Point mutations in a nanobody modelled against acetylglutamate kinase

The target was acetylglutamate kinase from Alphaproteobacteria, possibly a single domain of it.

Target sequence: MNLMTWSDRLAPSLDDFAVLAKQAFDDLPAEFRHLAGEVVIRVDDFPSEEVLDSLGIEDAFELTGLYQGVDLSSRSVLDFGAEPSRVFLYRRPILDEWAERSDVSLGELITHVLVHEIGHHFGLSDDDIHRIEDEA

Starting nanobody, numbered sequentially along the chain: EVQLQESGGGLVQAGGSLRLSCAASGSPISLYRVGWYRQAPGKQREVVAVITRLGSIKYVDSVKGRFTISRDNAKNTVYLQMNSLKPEDTAVYYCNVRSPSGSQPEEWGKGTLVTVSS

Computed backbone of the complex, before any changes:
């Protein structure tokens, strides 16, 4: 049995989150990955103050993820200047939720955040989102 | 999708009390930040009280010490206990939920009218 001791472990880093997020995305059903298209996964410790203010959020720990896409009102007039869509995962809020839960792995929680951000952006129902998570 | 239904509004004399309920269906209320908002005639909707998903609570200054927000996860319901009511508390009261997902839209109840007579 390969038993690990907690005395030797460091908290998951931003780099660890980036690896886990890529693994989570690559394991999603192909149809969902196709729907998501060219999305860039970003990991930050917390949402910026600008993000929190724009969403009316008082506590940074209350936001675990955000899909940020280009809308028609803000699109670049030049194609080569267009920004790709981004999914943000917020490390500290996710770790805080993970610490409160005893029934999910960090990888499962990251998958959950990723699917919910992308799914809600594209207007998927909660049932569809849960099905995608189960198939991962 | 979560749906919200407020209840408990009505007519009450100044100094009286009411307890508003926001019953959720379709999803556990514990997954959301829940806010009570109010809108008086001719005024903009304003926040009254918030309970975060992790349990932090905040009130607007005008209701501190008089109103209490609480959550009962077993009943899937959030309450607003309103004591020492004043005529200026007269408004339609709405509950609102917001998930930790920035891409998920907020959900609002239909509102319940509170009228405080002087």
């Amino acid at each position: 049995m390969n038993l690990m001791t907690w005395s030797d472990r460091l908290a998951p880093s931003l780099d660890d989150f980036a690896v886990l997020a890529k693994q989570a995305f690559d394991d999603l059903p192909a149809e969902f990955r196709h729907l998501a298209g060219e999305v860039v996964i970003r990991v930050d410790d917390f949402p910026s103050e600008e993000v929190l203010d724009s969403l009316g959020i008082e506590d940074a720990f209350e936001l675990t993820g955000l899909y940020q896409g280009v809308d028609l009102s803000s699109r670049s007039v030049l194609d080569f200047g267009a920004e790709p869509s981004r999914v943000f995962l917020y490390r500290r809020p996710i770790l805080d939720e993970w610490a409160e839960r005893s029934d999910v792995s960090l990888g499962e929680l990251i998958t959950h955040v990723l699917v919910h951000e992308i799914g809600h952006h594209f207007g998927l129902s909660d049932d569809d989102i849960h099905r995608i998570e189960d198939e991962a | 999708e979560v749906q919200l239904q407020e209840s408990g509004g009505g007519l009450v004399q100044a100094g009286g009390s009411l307890r508003l309920s926001c019953a959720a269906s379709g999803s556990p209320i514990s997954l959301y930040r829940v806010g009570w908002y109010r809108q008086a005639p001719g005024k903009q909707r304003e926040v009254v009280a918030v309970i975060t998903r992790l349990g932090s609570i905040k009130y607007v200054d005008s209701v501190k010490g008089r109103f209490t927000i609480s959550r009962d996860n077993a009943k899937n319901t959030v309450y607003l206990q309103m004591n020492s009511l004043k005529p200026e508390d007269t408004a339609v009261y709405y509950c609102n939920v917001r998930s930790p997902s920035g891409s998920q839209p907020e959900e609002w109840g239909k509102g319940t009218l509170v009228t405080v007579s002087s």

All structures and binding changes described here were computed predictions, and none was measured in the laboratory.

1. The first candidate placed aspartate at the binder's Ser99, in CDR3, and predicted affinity was far lower than for the starting design, which remained the reference. The serine had only grazed the target's Glu62, and the mutant could not be placed with confidence. A negative charge beside that glutamate may have been repelled.

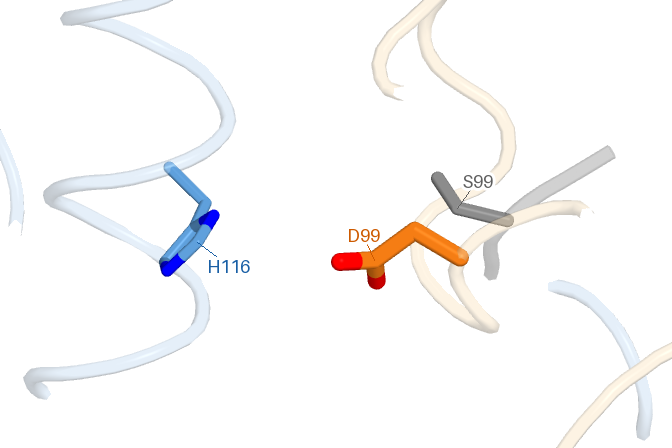
Aspartate in place of Ser99 near the target's His116, with the old side chain gray, the new one orange and target residues blue. The close-ups each come from a single predicted structure, whose polar contacts are dashed; a bond that most other predictions lack is treated as absent in the text.

2. Lysine in place of Ser103, also in CDR3, was predicted to be very harmful. The serine had rested against the target's helical Glu117, hydrogen bonding to it through both backbone and side chain, and had also bonded to the backbone of the target's Tyr67. No reliable complex emerged with lysine. Its charge might suit a glutamate, but its length probably did not suit the site.

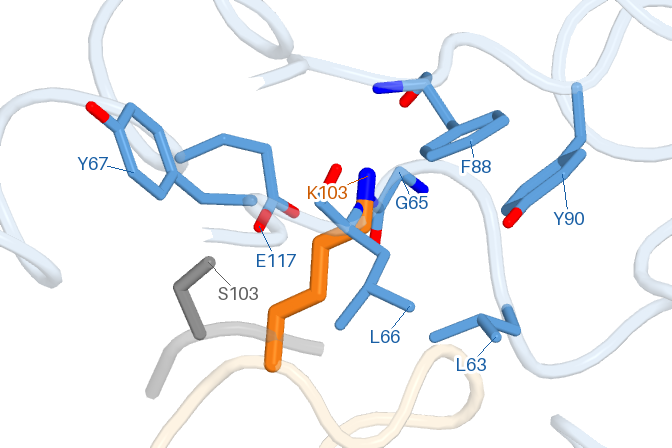
Lysine in place of Ser103, laid onto the earlier design's pose, with the target's Leu66, Tyr67 and Glu117.

3. With phenylalanine in place of Leu54, in CDR2, predicted affinity was about the same, and the reference stood. Leucine had made only glancing contact with the target's Glu62, Asp96 and Glu100, whereas the ring lay against Glu97 and Glu100. Extra hydrophobic surface apparently offered little among these acidic side chains.

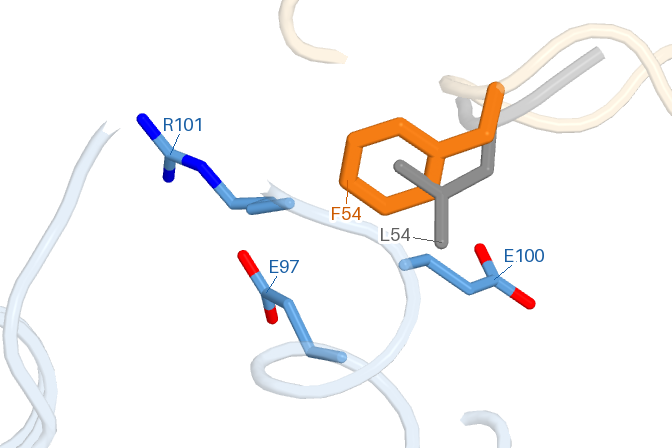
Phenylalanine in place of Leu54, with the old binder laid onto the new pose and the target's Glu97, Glu100 and Arg101 drawn.

4. Asparagine in place of Ser103 gave a far lower predicted affinity. The serine's bonds to the target's Glu117 and Tyr67 gave way to an uncertain binding mode. Since an amide can also donate hydrogen bonds, polarity alone seemed insufficient, and the size and reach of the hydroxyl probably mattered.

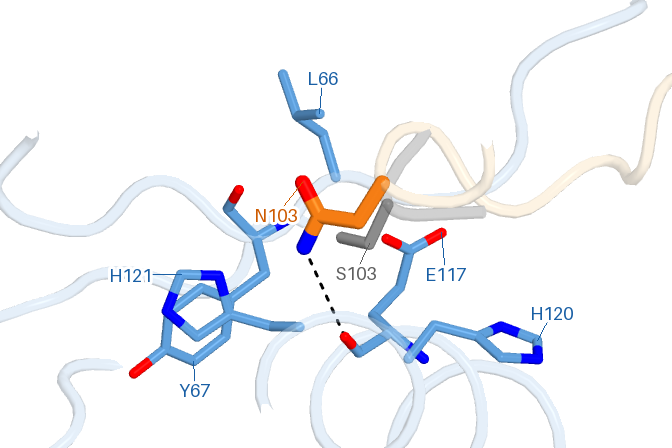
Asparagine in place of Ser103, with the target's Tyr67, Glu117 and His120.

5. The next candidate carried arginine in place of Gly102, in CDR3, a mutation predicted to be severely harmful. Glycine had used its backbone to hydrogen bond with both the backbone of the target's Gly65, in a strand, and the helical Glu117. The mutant had no dependable placement, plausibly because so close an approach left no room for a long side chain.

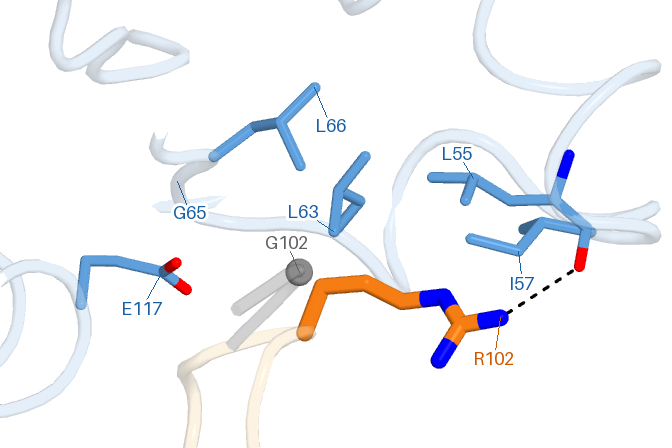
Arginine in place of Gly102, with the target's Gly65, Leu66 and Glu117.

6. Glutamate in place of Ser101, in CDR3, was predicted to be harmless but no improvement, and was not kept. Serine had hydrogen bonded to the target's Glu117; glutamate instead bonded to His112 and leaned on His116 of the same helix. This even exchange suggested that the original bond was replaceable and that the position had space for a longer residue.

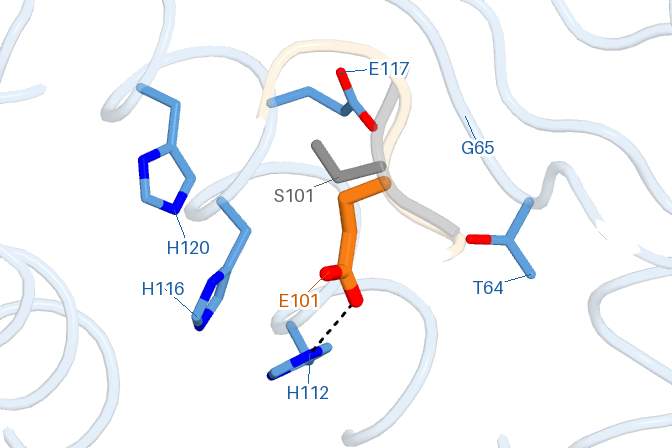
Glutamate in place of Ser101, with the target's His112, His116 and Glu117.

7. Predicted affinity was much lower with histidine in place of Arg53, in CDR2. The arginine residue had hydrogen bonded to the backbone of the target's Phe61 and, through its own backbone, to Glu62, while forming a salt bridge with Glu97. Histidine yielded no trustworthy complex. Shorter and mostly uncharged, it was probably unable to link that loop and helix in the same way.

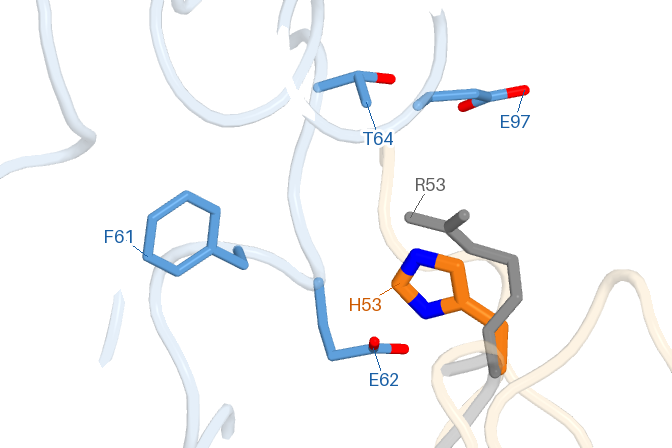
Histidine in place of Arg53, laid onto the earlier design's pose, with the target's Phe61, Glu62 and Glu97.

8. Valine in place of Ser103 was predicted to be highly harmful, and the model could not settle on how the mutant bound. Valine is fairly small, but it is branched and lacks the hydroxyl that serine had offered the target's Glu117. A nonpolar group against that carboxylate was presumably a poor substitute.

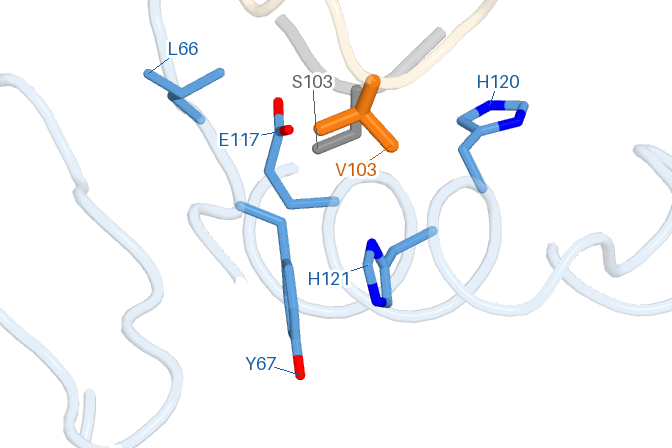
Valine in place of Ser103, laid onto the earlier design's pose, with the target's Tyr67, Glu117 and His120.

9. With leucine in place of Ser101, predicted affinity was higher, and this candidate became the reference. The serine's hydrogen bond to the target's Glu117 was replaced by packing against His112, Val113 and His116. Elsewhere, the binder's Arg53 came to rest on the target's Glu62, while its Ser103 lost the bond to the Tyr67 backbone. Because glutamate had reached the same histidines without benefit, the gain probably came from covering this helical face, valine included, with a nonpolar side chain.

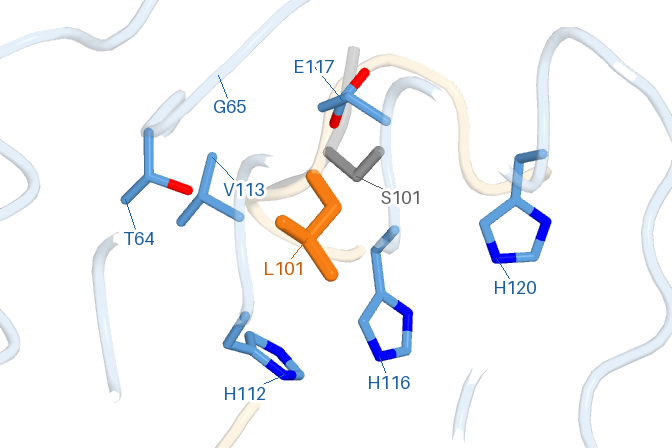
Leucine in place of Ser101, with the target's His112, Val113, His116 and Glu117.

10. On the new reference, glutamate in place of Arg53 was predicted to be very harmful. Here the arginine had bonded to the target's Phe61 backbone and lain against Glu62, forming a salt bridge with it. No credible arrangement was found for the mutant, consistent with the reversed charge being repelled by the acidic surroundings.

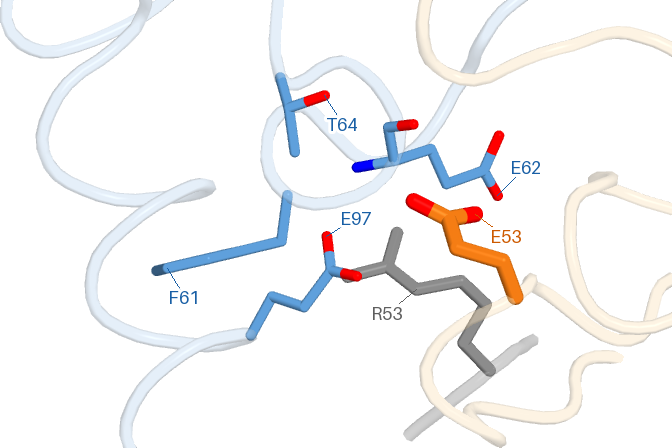
Glutamate in place of Arg53, with the target's Phe61, Glu62 and Glu97.

11. Serine in place of Gly102 lowered predicted affinity and was discarded. It preserved the glycine's backbone bonds to the target's Gly65 and Glu117, added side-chain bonds to both, and touched Leu66. The binder's Leu54 also gained contact with the target's Phe61 and Asp96, and its Ser103 bonded to the His116 backbone. These added contacts did not explain the decline. Taken with the arginine result, it hinted that even a small side chain strained this part of the loop.

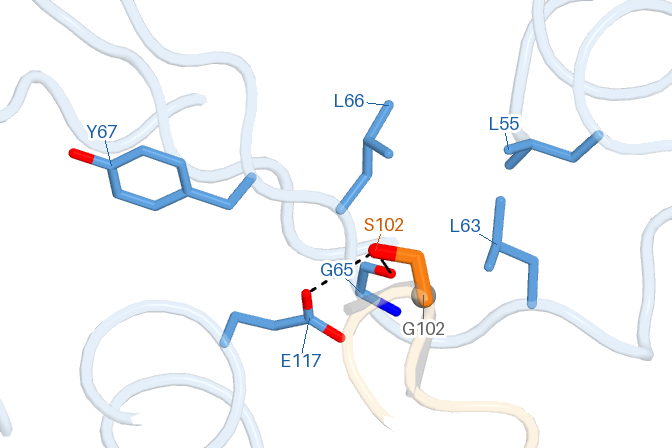
Serine in place of Gly102, with the target's Gly65, Leu66 and Glu117.

12. The candidate with threonine in place of Arg53 had a far lower predicted affinity and no well-defined position on the target. Threonine can hydrogen bond, but has neither the reach nor the charge that arginine had brought to the target's Phe61 and Glu62. With the histidine and glutamate results, this pointed to a need for a long, positive side chain.

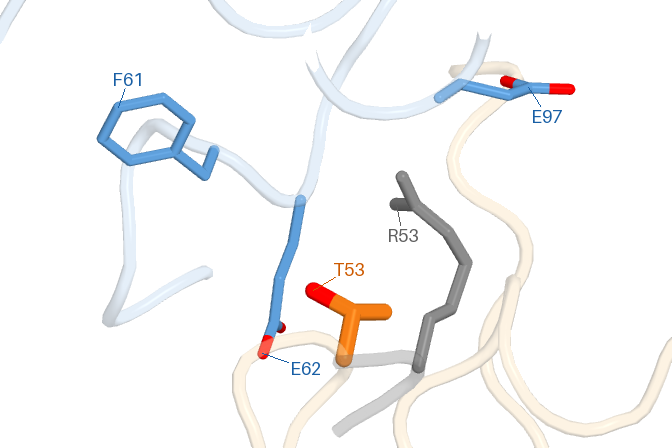
Threonine in place of Arg53, with the target's Phe61, Glu62 and Glu97.

13. Proline in place of Ser103 was predicted to be strongly harmful. In the reference, serine still sat against the target's Glu117 and bonded to it through backbone and side chain, whereas the mutant's docking was uncertain. Proline has neither a backbone amide hydrogen nor a hydroxyl, so it could supply neither kind of bond, and its ring may also have distorted the loop.

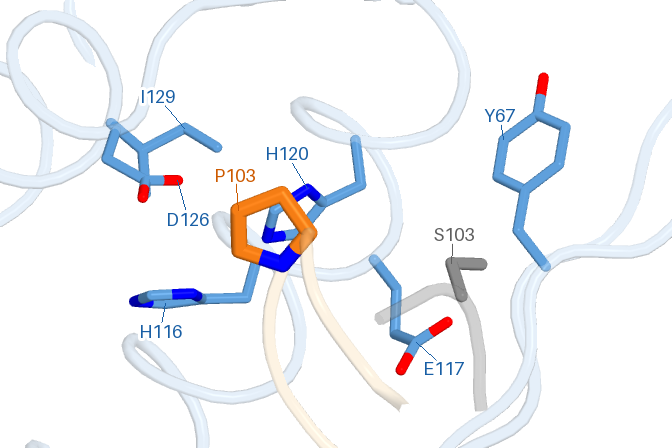
Proline in place of Ser103, laid onto the earlier design's pose, with the target's His116, Glu117 and His120.

14. When asparagine stood in place of Arg98, in CDR3, predicted affinity was far lower. Arginine had reached a target loop, bonding to the backbone of Gly56 and lying against Ile57. The mutant produced no convincing complex. The shorter, neutral amide may have fallen short of this loop, and it removed a positive charge from near an acidic stretch of the target.

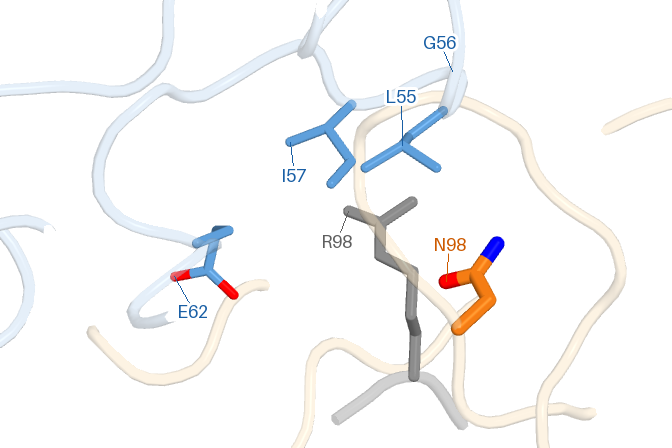
Asparagine in place of Arg98, laid onto the earlier design's pose, with the target's Gly56, Ile57 and Glu62.

15. Glutamine in place of Arg33, in CDR1, left predicted affinity essentially unchanged and was not adopted. Although Arg33 had formed a salt bridge with the target's Glu58 in the starting design, in the reference it only brushed Glu62, as did glutamine. The binder's Arg98 lost its bond to the target's Gly56 at no evident cost, so that bond alone was unlikely to account for the previous candidate's result.

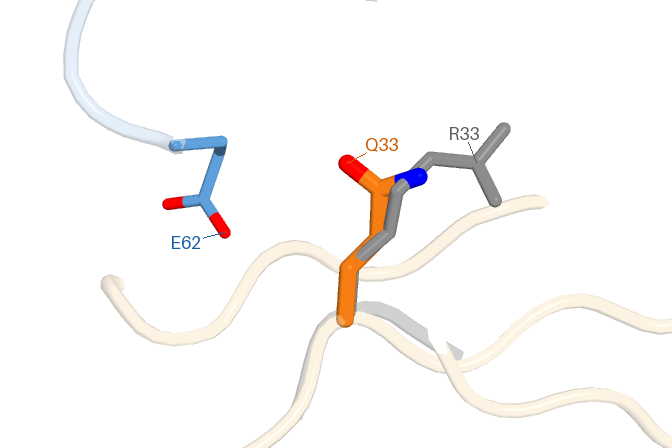
Glutamine in place of Arg33, with the target's Glu62.

16. Arginine in place of the binder's Lys58, in CDR2, was predicted to be neutral, leaving the reference as it was. Both residues formed a salt bridge with the target's Glu58, and arginine also packed against it. Either positive group appeared adequate for this loop glutamate.

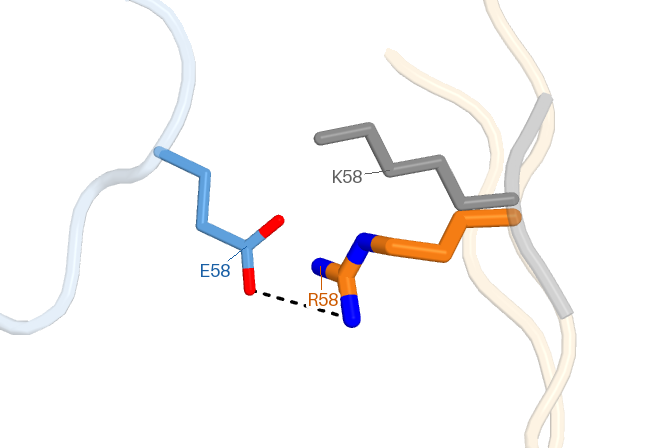
Arginine in place of the binder's Lys58, with the target's Glu58.

17. Arginine in place of Leu54 was predicted to be helpful, and the candidate became the reference, with Leu101 retained. Leucine had rested on the target's Glu100. Arginine lay instead along Phe61 and Asp96 and formed a salt bridge with the aspartate. Since phenylalanine had made no difference here, the benefit probably came from a complementary charge, carried on a chain long enough to pack as well.

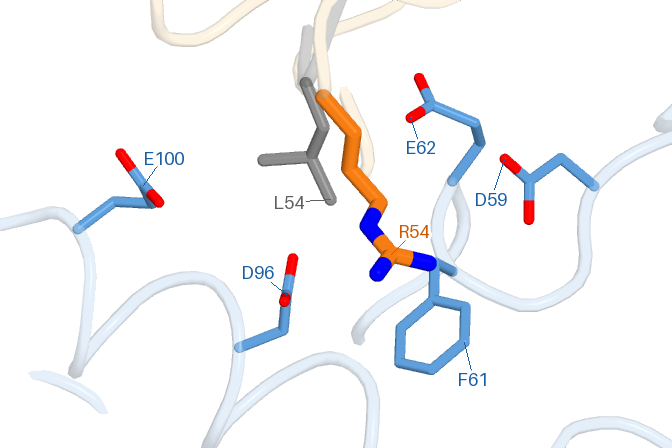
Arginine in place of Leu54, with the target's Phe61, Asp96 and Glu100.

18. With valine in place of Pro100, in CDR3, predicted affinity was far lower, and the mutation was rejected. Valine kept the proline's backbone hydrogen bonds and packing with the target's Thr64 and added contact with Glu62. However, the binder's Arg53 lost its packing on Glu62 and its salt bridge with Glu97. Valine may have disturbed that arginine, or the loop may have depended on proline's rigidity.

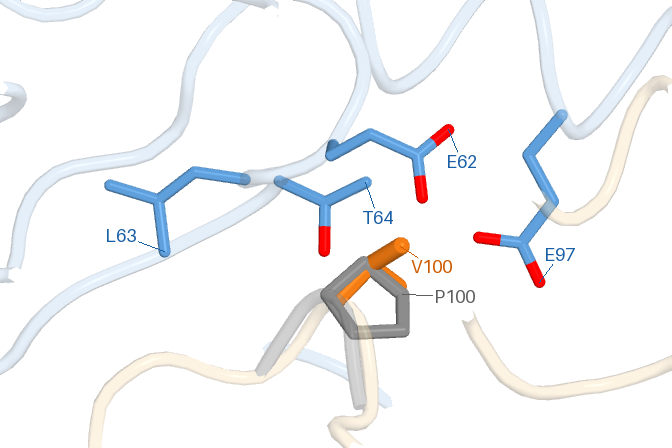
Valine in place of Pro100, with the target's Glu62, Thr64 and Glu97.

The best design overall was candidate 17, which combined leucine in place of Ser101 with arginine in place of Leu54. Its predicted affinity was far higher than that of the starting design, although the modelled interface was only moderately certain.

Final sequence: EVQLQESGGGLVQAGGSLRLSCAASGSPISLYRVGWYRQAPGKQREVVAVITRRGSIKYVDSVKGRFTISRDNAKNTVYLQMNSLKPEDTAVYYCNVRSPLGSQPEEWGKGTLVTVSS

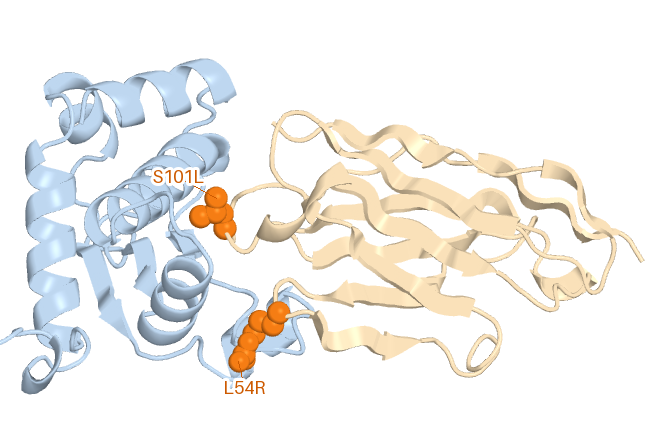
The final complex, with the target pale blue, the binder pale orange and the side chains that differ from the start as orange spheres.

The predictions favored a CDR3 fitted closely between the target's Thr64 and Gly65 and the helix bearing Glu117. On the binder, this meant proline at 100 against Thr64, glycine at 102 for backbone bonding, and serine at 103 to engage Glu117. Position 101 was more accommodating and did best with a hydrophobic leucine over the target's His112, Val113 and His116.

Toward the target's acidic surface, the predictions favored long, positive side chains: the binder's Arg53 for Glu62 and Glu97, its Arg54 for Asp96, and lysine or arginine at 58 for Glu58. The binder's Arg98 also appeared worth keeping, though it made no clear contact in the final model, while position 33 tolerated glutamine. The changes to avoid were acidic residues at 53 or 99, shorter side chains at 53 or 98, any side chain at 102, and replacement of Pro100 or Ser103.